Substitutions in a minibinder against phosphoglycolate phosphatase

The target is phosphoglycolate phosphatase from Fructilactobacillus.

Target sequence: MKNFIWDFDGTLFDTYPYMVTAFAKALRKNGIDPIEINPDEIYAQMRIHSLGSAIIKFSALYGIDQERLLKDYRNYEQDEVNLAKPFENVKQVLQLIVANGGKNGLLTHRDDQALHLLEKYDIKKLFTGLVTSKQSFARKPNPESLNYLIKKMNLEVNETAMVGDRELDVAAGNNAGVITILFDFDYMIENDGNPDFIVHSIKEIIPLIKGTQDTV

Starting binder sequence: MRRRDDDDDDERRRRRRERYIRLLKSMVKQLVRFLKQLRRAFEKLEEVMDSDPPDKDEIEKLIEPMRRIIRRMERIVEQMEELLEAFEELLEEE

Folding the sequences together gives this model.
């Protein structure tokens, strides 16, 4: 593969532990005793499903207004997620893609914070196309935003991969007709969306990068 | 005339008890999920061990996630015990 479209959370950056901390803080602000909070349940809901589903589930469980819980979560998330770091080898892989004549694109539901974090670690310059929540596209698994990036970056579908950490990322890639790579760093994903490749470390993508390997 | 207040207090206590039971059930569900994760990791480890010679770096990369899962399961078991104690205390307040 020559070109790679990347999810941010749980793919480029290890953000979920910080999101869980922010969520737990939001629950505590809403009067929930720490003994009633299970961080691993929150993590599983976010990793397997989504933040939105976690808000619905835990607001119902604790009798908290959904909009209030989401607002309190977003306040804590801002500071907590700023502490997240890239997964090991992320910069190395992004650089290797560019060095072999490929392009990197970002496809995230996160706002401009994602771009600030890419700049903080000096990797934003390795991207030629960016989609954040600031653009009004249908959410994954709808392929709309991925198709937009493919067109904007002038990518060939058969040489492009979508990389993500959840079934929704794989489904978006399959719906767009690109190659799909699931990054399952903790062996948590059981329903994988039928990806073309499964990796458990970012370094495992290196052999998948197309250079001049077509020579005989 | 505190009957309305008594009825409201009874309802809050009833919902709190239901929440504790629901949390205990969800912790069991999470332990099952973690066991499935460990099984998948052990199956991958078996595949790596079938190589001749087995790749030591791949083995180490598999073991670290397994250790993290085991530590998370330990924390859940501890939390279940604490929640059971809190549930018993709630029943004694009646």
């Amino acid at each position: 593969m020559k070109n790679f479209i990347w999810d941010f959370d749980g793919t480029l950056f290890d953000t979920y532990p910080y999101m869980v901390t922010a969520f737990a803080k939001a629950l505590r602000k809403n009067g929930i005793d720490p003994i009633e909070i299970n961080p691993d349940e929150i993590y599983a809901q976010m990793r397997i499903h989504s933040l939105g589903s976690a808000i619905i589930k835990f607001s119902a469980l604790y009798g908290i207004d959904q909009e209030r819980l989401l607002k309190d979560y977003r306040n804590y998330e801002q500071d907590e997620v700023n502490l997240a770091k890239p997964f090991e080898n992320v910069k190395q892989v992004l650089q290797l893609i560019v060095a072999n004549g490929g392009k990197n694109g970002l496809l995230t539901h996160r706002d401009d914070q994602a771009l600030h974090l890419l700049e903080k670690y000096d990797i934003k310059k390795l991207f030629t196309g960016l989609v954040t929540s600031k653009q009004s596209f249908a959410r994954k698994p709808n392929p709309e935003s991925l198709n937009y990036l493919i067109k904007k970056m002038n990518l060939e579908v058969n040489e492009t991969a979508m990389v993500g950490d959840r079934e929704l990322d794989v489904a978006a890639g399959n719906n767009a007709g690109v190659i799909t790579i699931l990054f399952d760093f903790d062996y948590m994903i059981e329903n994988d969306g039928n990806p073309d490749f499964i990796v458990h470390s970012i370094k495992e993508i290196i052999p998948l990068i197309k250079g001049t390997q077509d020579t005989v | 005339m505190r009957r309305r207040d008594d009825d409201d207090d009874d309802e809050r206590r009833r919902r709190r008890r239901e929440r504790y039971i629901r949390l205990l059930k969800s912790m069991v569900k999470q332990l099952v999920r973690f066991l499935k994760q460990l099984r998948r990791a052990f199956e991958k480890l078996e595949e790596v061990m079938d190589s001749d010679p087995p790749d030591k770096d791949e083995i180490e990369k598999l073991i670290e996630p397994m250790r993290r899962i085991i530590r998370r399961m330990e924390r859940i078991v501890e939390q279940m015990e604490e929640l059971l104690e809190a549930f018993e205390e709630l029943l004694e307040e009646e």

All structures and changes in binding described here are computed predictions, not measurements.

Round 1. Arg13→Asn, in the binder's first helix, scores about level with the starting design. Neither side chain keeps a steady contact with the target, so losing this positive charge probably leaves the interface untouched. The starting design remains the running best.

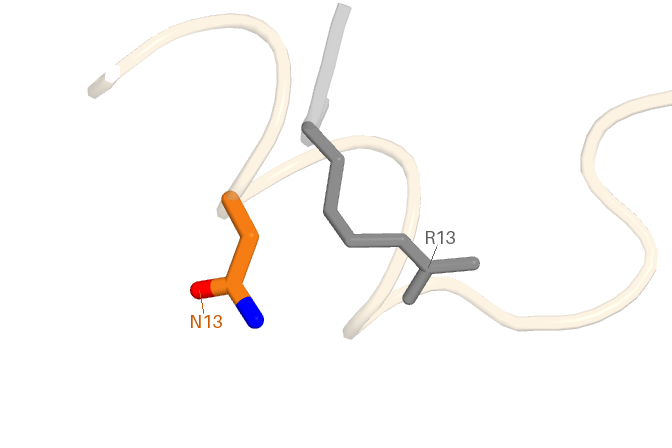
Arg13→Asn, with no target residue near enough to draw; close-ups show the old side chain in gray, the new one in orange and target residues in blue. Only one of the repeated predictions is pictured each time, with dashes for its possible hydrogen bonds; only those that persist from model to model count as bonds in the text.

Round 2. Leu23→Glu, also in the first helix, is predicted to bind worse than the running best. The leucine rests against the target's Glu36, whereas the variant cannot be placed reliably on the target. A likely reason is that glutamate replaces a nonpolar surface with a negative charge beside another carboxylate. Leu23 stays.

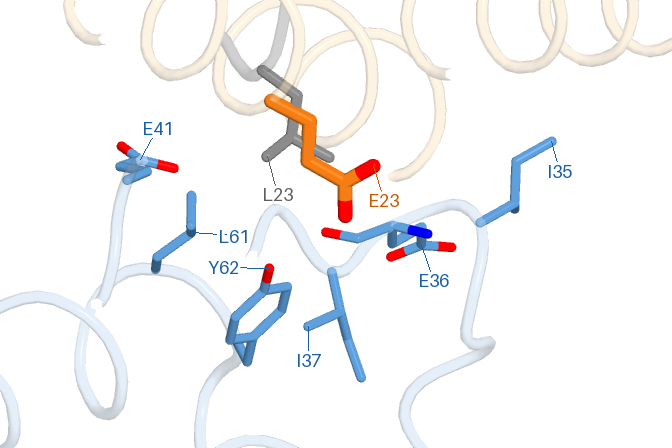
Leu23→Glu overlaid on the earlier design's pose, with target residues Ile35, Glu36, Ile37, Glu41, Leu61 and Tyr62.

Round 3. Arg72→Thr, in the second helix, makes little difference to predicted binding. The arginine forms a salt bridge with the target's Asp40 and lies against its Tyr43. The shorter threonine simply touches Asp40, and the binder's Arg33 loses contact with the target's Ile48. This salt bridge appears dispensable, but with nothing gained, Arg72 is retained.

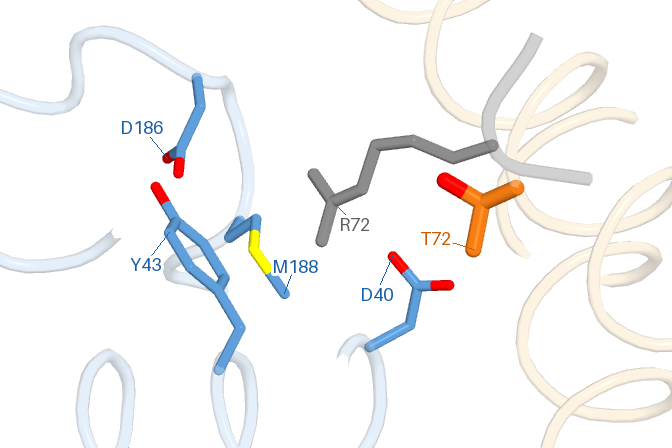
Arg72→Thr with target residues Asp40, Tyr43, Asp186 and Met188.

Round 4. Arg19→Asp, in the first helix, scores below the running best. The arginine pairs with the target's Glu36 in a salt bridge and leans on its Tyr62. With aspartate, the binder's placement becomes uncertain. A short, acidic side chain would be expected to repel Glu36 and may also fall short of Tyr62. The substitution is dropped.

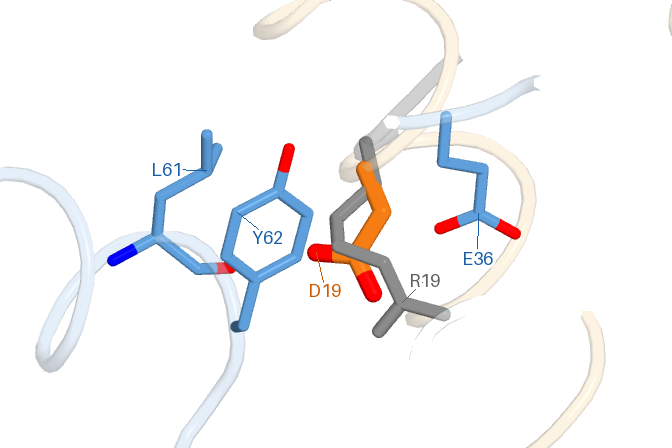
Arg19→Asp superimposed on the earlier design's pose, with target residues Glu36, Leu61 and Tyr62.

Round 5. With Arg19→Tyr, the binder is predicted to bind worse than the running best. Again no dependable pose emerges. Tyrosine is large and uncharged, so the repulsion proposed for aspartate cannot account for both results. What both lack is arginine's long, positively charged side chain, which suggests that the salt bridge to the target's Glu36 matters. Arg19 stays.

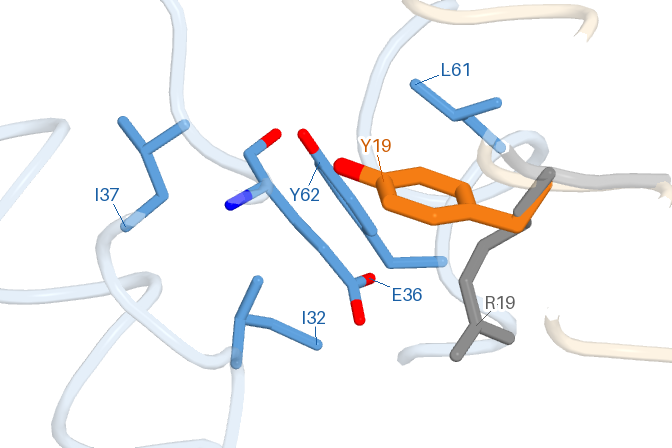
Arg19→Tyr overlaid on the earlier design's pose, with target residues Ile32, Glu36, Ile37, Leu61 and Tyr62.

Round 6. Gln79→Thr, in the second helix, scores below the running best. The glutamine hydrogen-bonds to the backbone of the target's Ile37, a loop residue, and the variant's position on the target is left in doubt. Threonine is also polar, but it is probably too short to reach that backbone, and its branched shape suits a helix less well. Gln79 is kept.

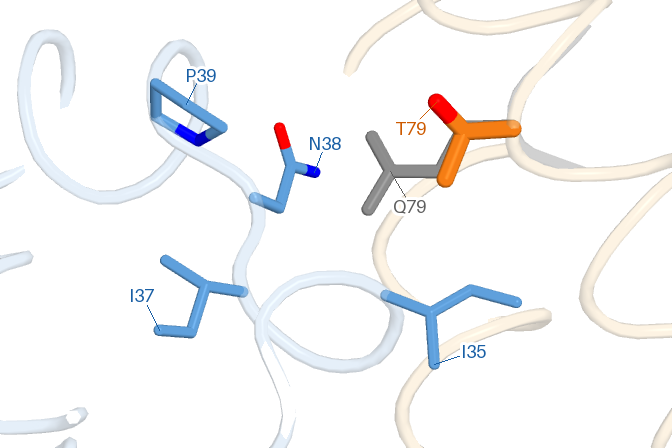
Gln79→Thr with target residues Ile35, Ile37, Asn38 and Pro39.

Round 7. Met27→Tyr, in the first helix, leaves predicted binding about the same. The methionine only grazes the target's Asn38, while the tyrosine sits against it. Elsewhere, the binder's Ser26 and Gln79 lose their hydrogen bonds to the target's Glu41 and Ile37 backbone, respectively, and its Arg72 leaves the target's Tyr43. The gain and losses may cancel. Met27 remains.

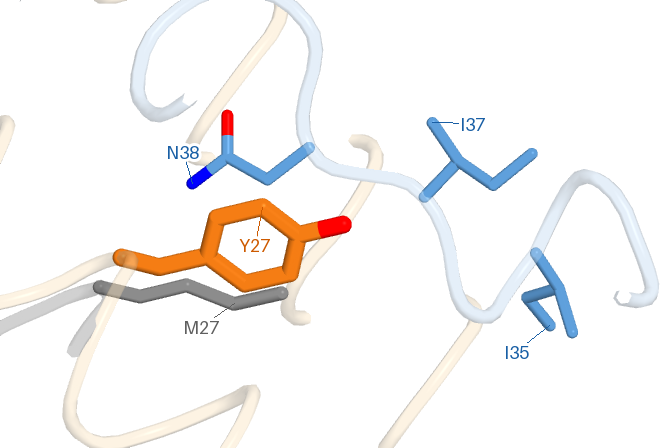
Met27→Tyr with target residues Ile35, Ile37 and Asn38.

Round 8. Lys61→Glu, in the second helix, is predicted to bind better than the running best. The lysine makes only marginal contact with the target's Lys203, which carries the same charge. Glutamate lies against Lys203 and forms a salt bridge with it, plausibly turning a weak repulsion into an attraction. At the target's Tyr187, the binder's Lys44 gains contact as its Pro65 draws away. This variant becomes the running best.

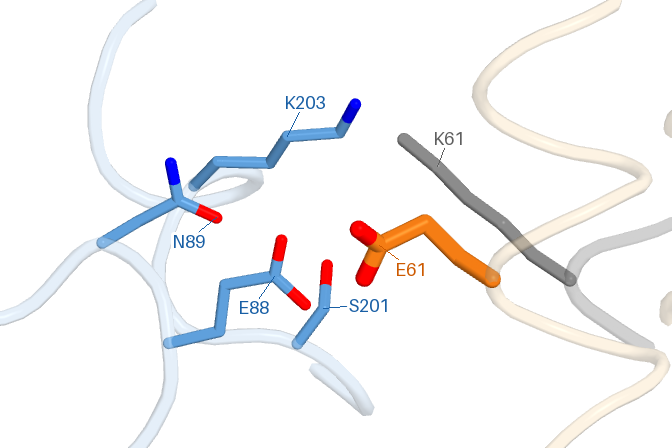
Lys61→Glu with target residues Glu88, Asn89, Ser201 and Lys203.

Round 9. Asp57→Trp, a helical turn before the binder's Glu61, scores on a par with the running best. The aspartate just brushes the target's Lys203, and tryptophan makes fuller contact with it. However, Glu61 loses its hold on Lys203, salt bridge included, and the binder's Lys44 leaves the target's Tyr187. The ring seems to trade one way of engaging the lysine for another. Asp57 stays.

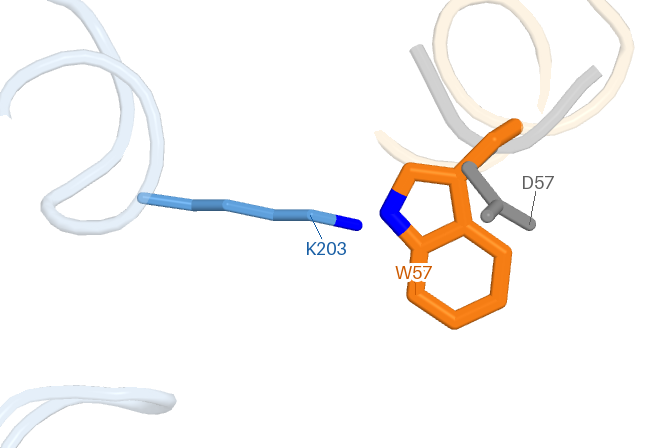
Asp57→Trp with the target's Lys203.

Round 10. Pro65→Phe, in the second helix, scores above the running best. The proline has only a glancing contact with the target's Phe185, whereas phenylalanine settles against Asp186 and Tyr187 in the same loop. The binder's Arg33 now also reaches the target's Met188, while its Lys36 and Arg40 engage the target's Glu190, Lys36 through a salt bridge. The binder's Glu61 sits less snugly on the target's Lys203. The aromatic ring probably covers the loop better, and removing a proline may also steady the helix. Phe65 is carried forward alongside Glu61.

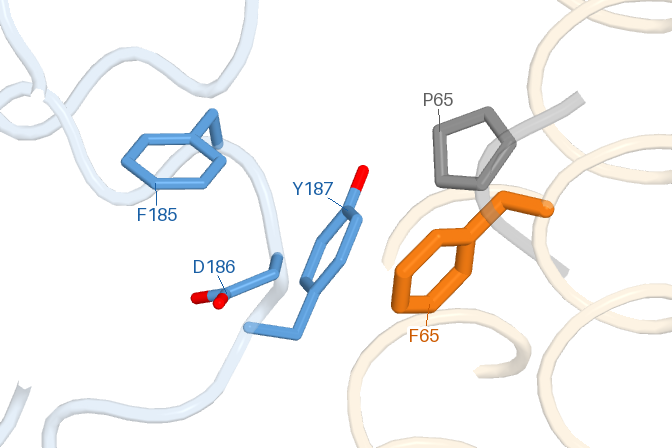
Pro65→Phe with target residues Phe185, Asp186 and Tyr187.

Round 11. Lys36→Met, in the first helix, is predicted to bind about as well as the running best. The lysine's newly formed salt bridge with the target's Glu190 disappears, and methionine finds no lasting partner. That pair apparently adds little, perhaps because the binder's Arg40 also engages Glu190. Lys36 is retained.

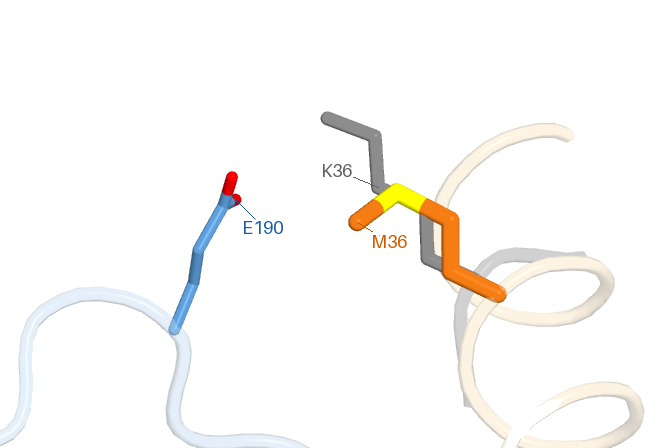
Lys36→Met with the target's Glu190.

Round 12. Gln37→Leu, the next position along, scores far below the running best. The glutamine hydrogen-bonds to the backbone of the target's Asp186 and nestles against its Tyr187 and Met188. Leucine, which has no polar group on its side chain, keeps only the Tyr187 contact. The binder's Ala41 and Lys44 also come away from Tyr187, and its Lys36 loses the bridge to the target's Glu190. The glutamine therefore seems to hold this stretch of helix in register with the loop. Gln37 stays.

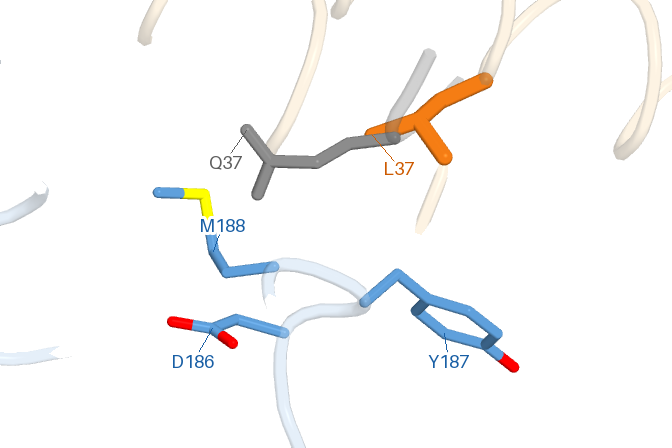
Gln37→Leu with target residues Asp186, Tyr187 and Met188.

Round 13. Ala41→Trp, a turn further along the first helix, is predicted to bind worse than the running best. Alanine touches the target's Tyr187, and tryptophan extends to Asp186 as well. The binder's Arg40 gives up its salt bridge to the target's Glu190 for one to Asp184, plus a hydrogen bond to the Ile189 backbone. The binder's Lys44 loses a salt bridge to the target's Glu204, while its Tyr20 gains a hydrogen bond to the target's Glu36. The bulky ring may force a less favorable fit despite the new contacts. Ala41 is kept.

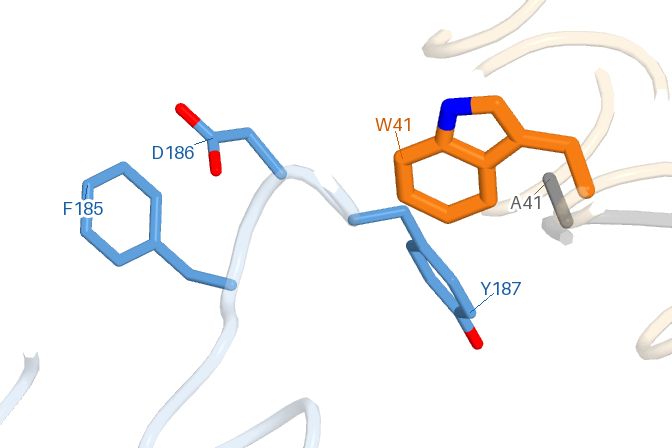
Ala41→Trp with target residues Phe185, Asp186 and Tyr187.

Round 14. Ser26→Gly, in the first helix, scores above the running best. Serine hydrogen-bonds to the target's Glu41, which glycine scarcely contacts, and the binder's Tyr20 gains a hydrogen bond to the target's Glu36. Removing the side chain might let the helix seat differently, but the contacts do not clearly explain the gain, and glycine usually destabilizes helices. Gly26 joins Glu61 and Phe65 in the running best.

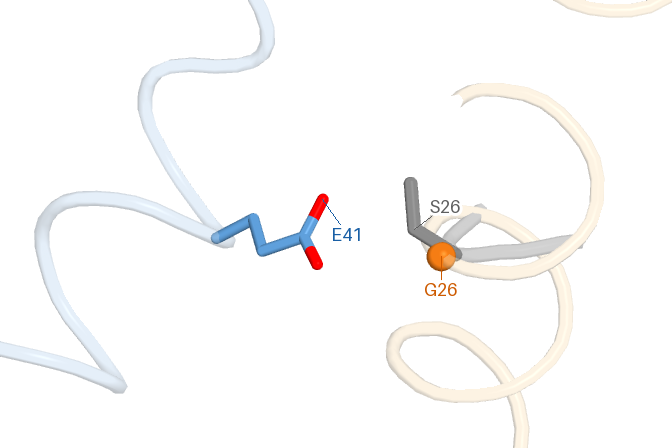
Ser26→Gly with the target's Glu41.

Round 15. For Glu58→Ser, in the second helix, predicted binding is essentially unchanged. The glutamate sits close to the target's similarly charged Glu204, while serine only skims the target's Lys203. Removing the like charge brings no clear benefit, so any repulsion here is probably weak. Glu58 remains.

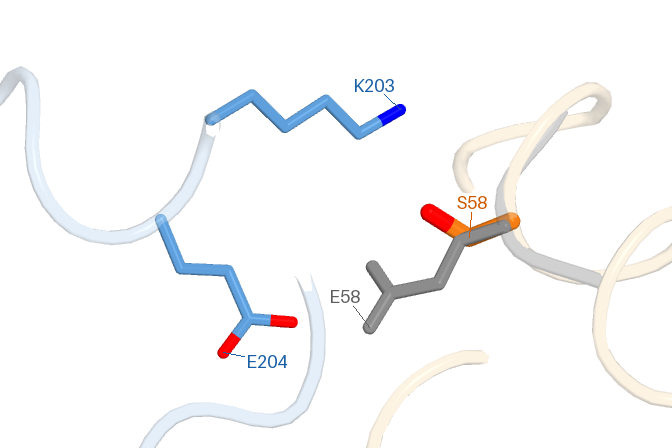
Glu58→Ser with target residues Lys203 and Glu204.

Round 16. Leu62→Met, in the second helix, scores about even with the running best. Leucine rests on the target's Tyr187, and the more flexible methionine hardly meets it. Other binder residues around that tyrosine, including Phe65, may make the looser contact tolerable. Leu62 stays.

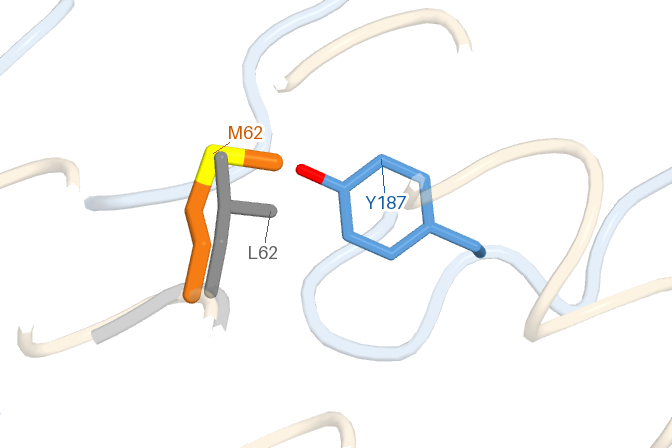
Leu62→Met with the target's Tyr187.

The best design overall is the one from round 14, carrying Ser26→Gly, Lys61→Glu and Pro65→Phe. It is predicted to bind far better than the starting design, and its interface is modelled with confidence.

Final binder sequence: MRRRDDDDDDERRRRRRERYIRLLKGMVKQLVRFLKQLRRAFEKLEEVMDSDPPDKDEIEELIEFMRRIIRRMERIVEQMEELLEAFEELLEEE

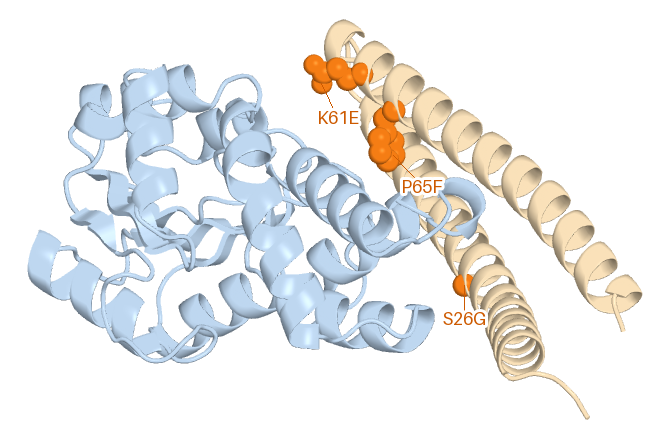
The whole final complex, with the target in pale blue, the binder in pale orange and the side chains that differ from the start as orange spheres.

The predictions favor a binder that holds two regions of this target. At the target's loop from Asp186 to Glu190, they favor glutamine at binder position 37 to hydrogen-bond to the backbone, an aromatic ring at 65 against Tyr187, and a small side chain at 41. Nearby, the target's Lys203 is better matched by glutamate than by lysine at binder position 61. Around the target's Glu36 and Ile37, the binder does best with a long, positive arginine at 19, a nonpolar leucine at 23, and a glutamine at 79 that can reach the backbone. Glycine is preferred to serine at binder position 26, for reasons that remain unclear.

The predictions argue against acidic side chains facing the target's Glu36, against replacing the backbone-binding glutamines with nonpolar or shorter residues, and against tryptophan's bulk at binder position 41. Salt bridges are not equally valuable: those from the binder's Lys36 and Arg72 can each be removed at little predicted cost, while the one from Arg19 appears worth protecting.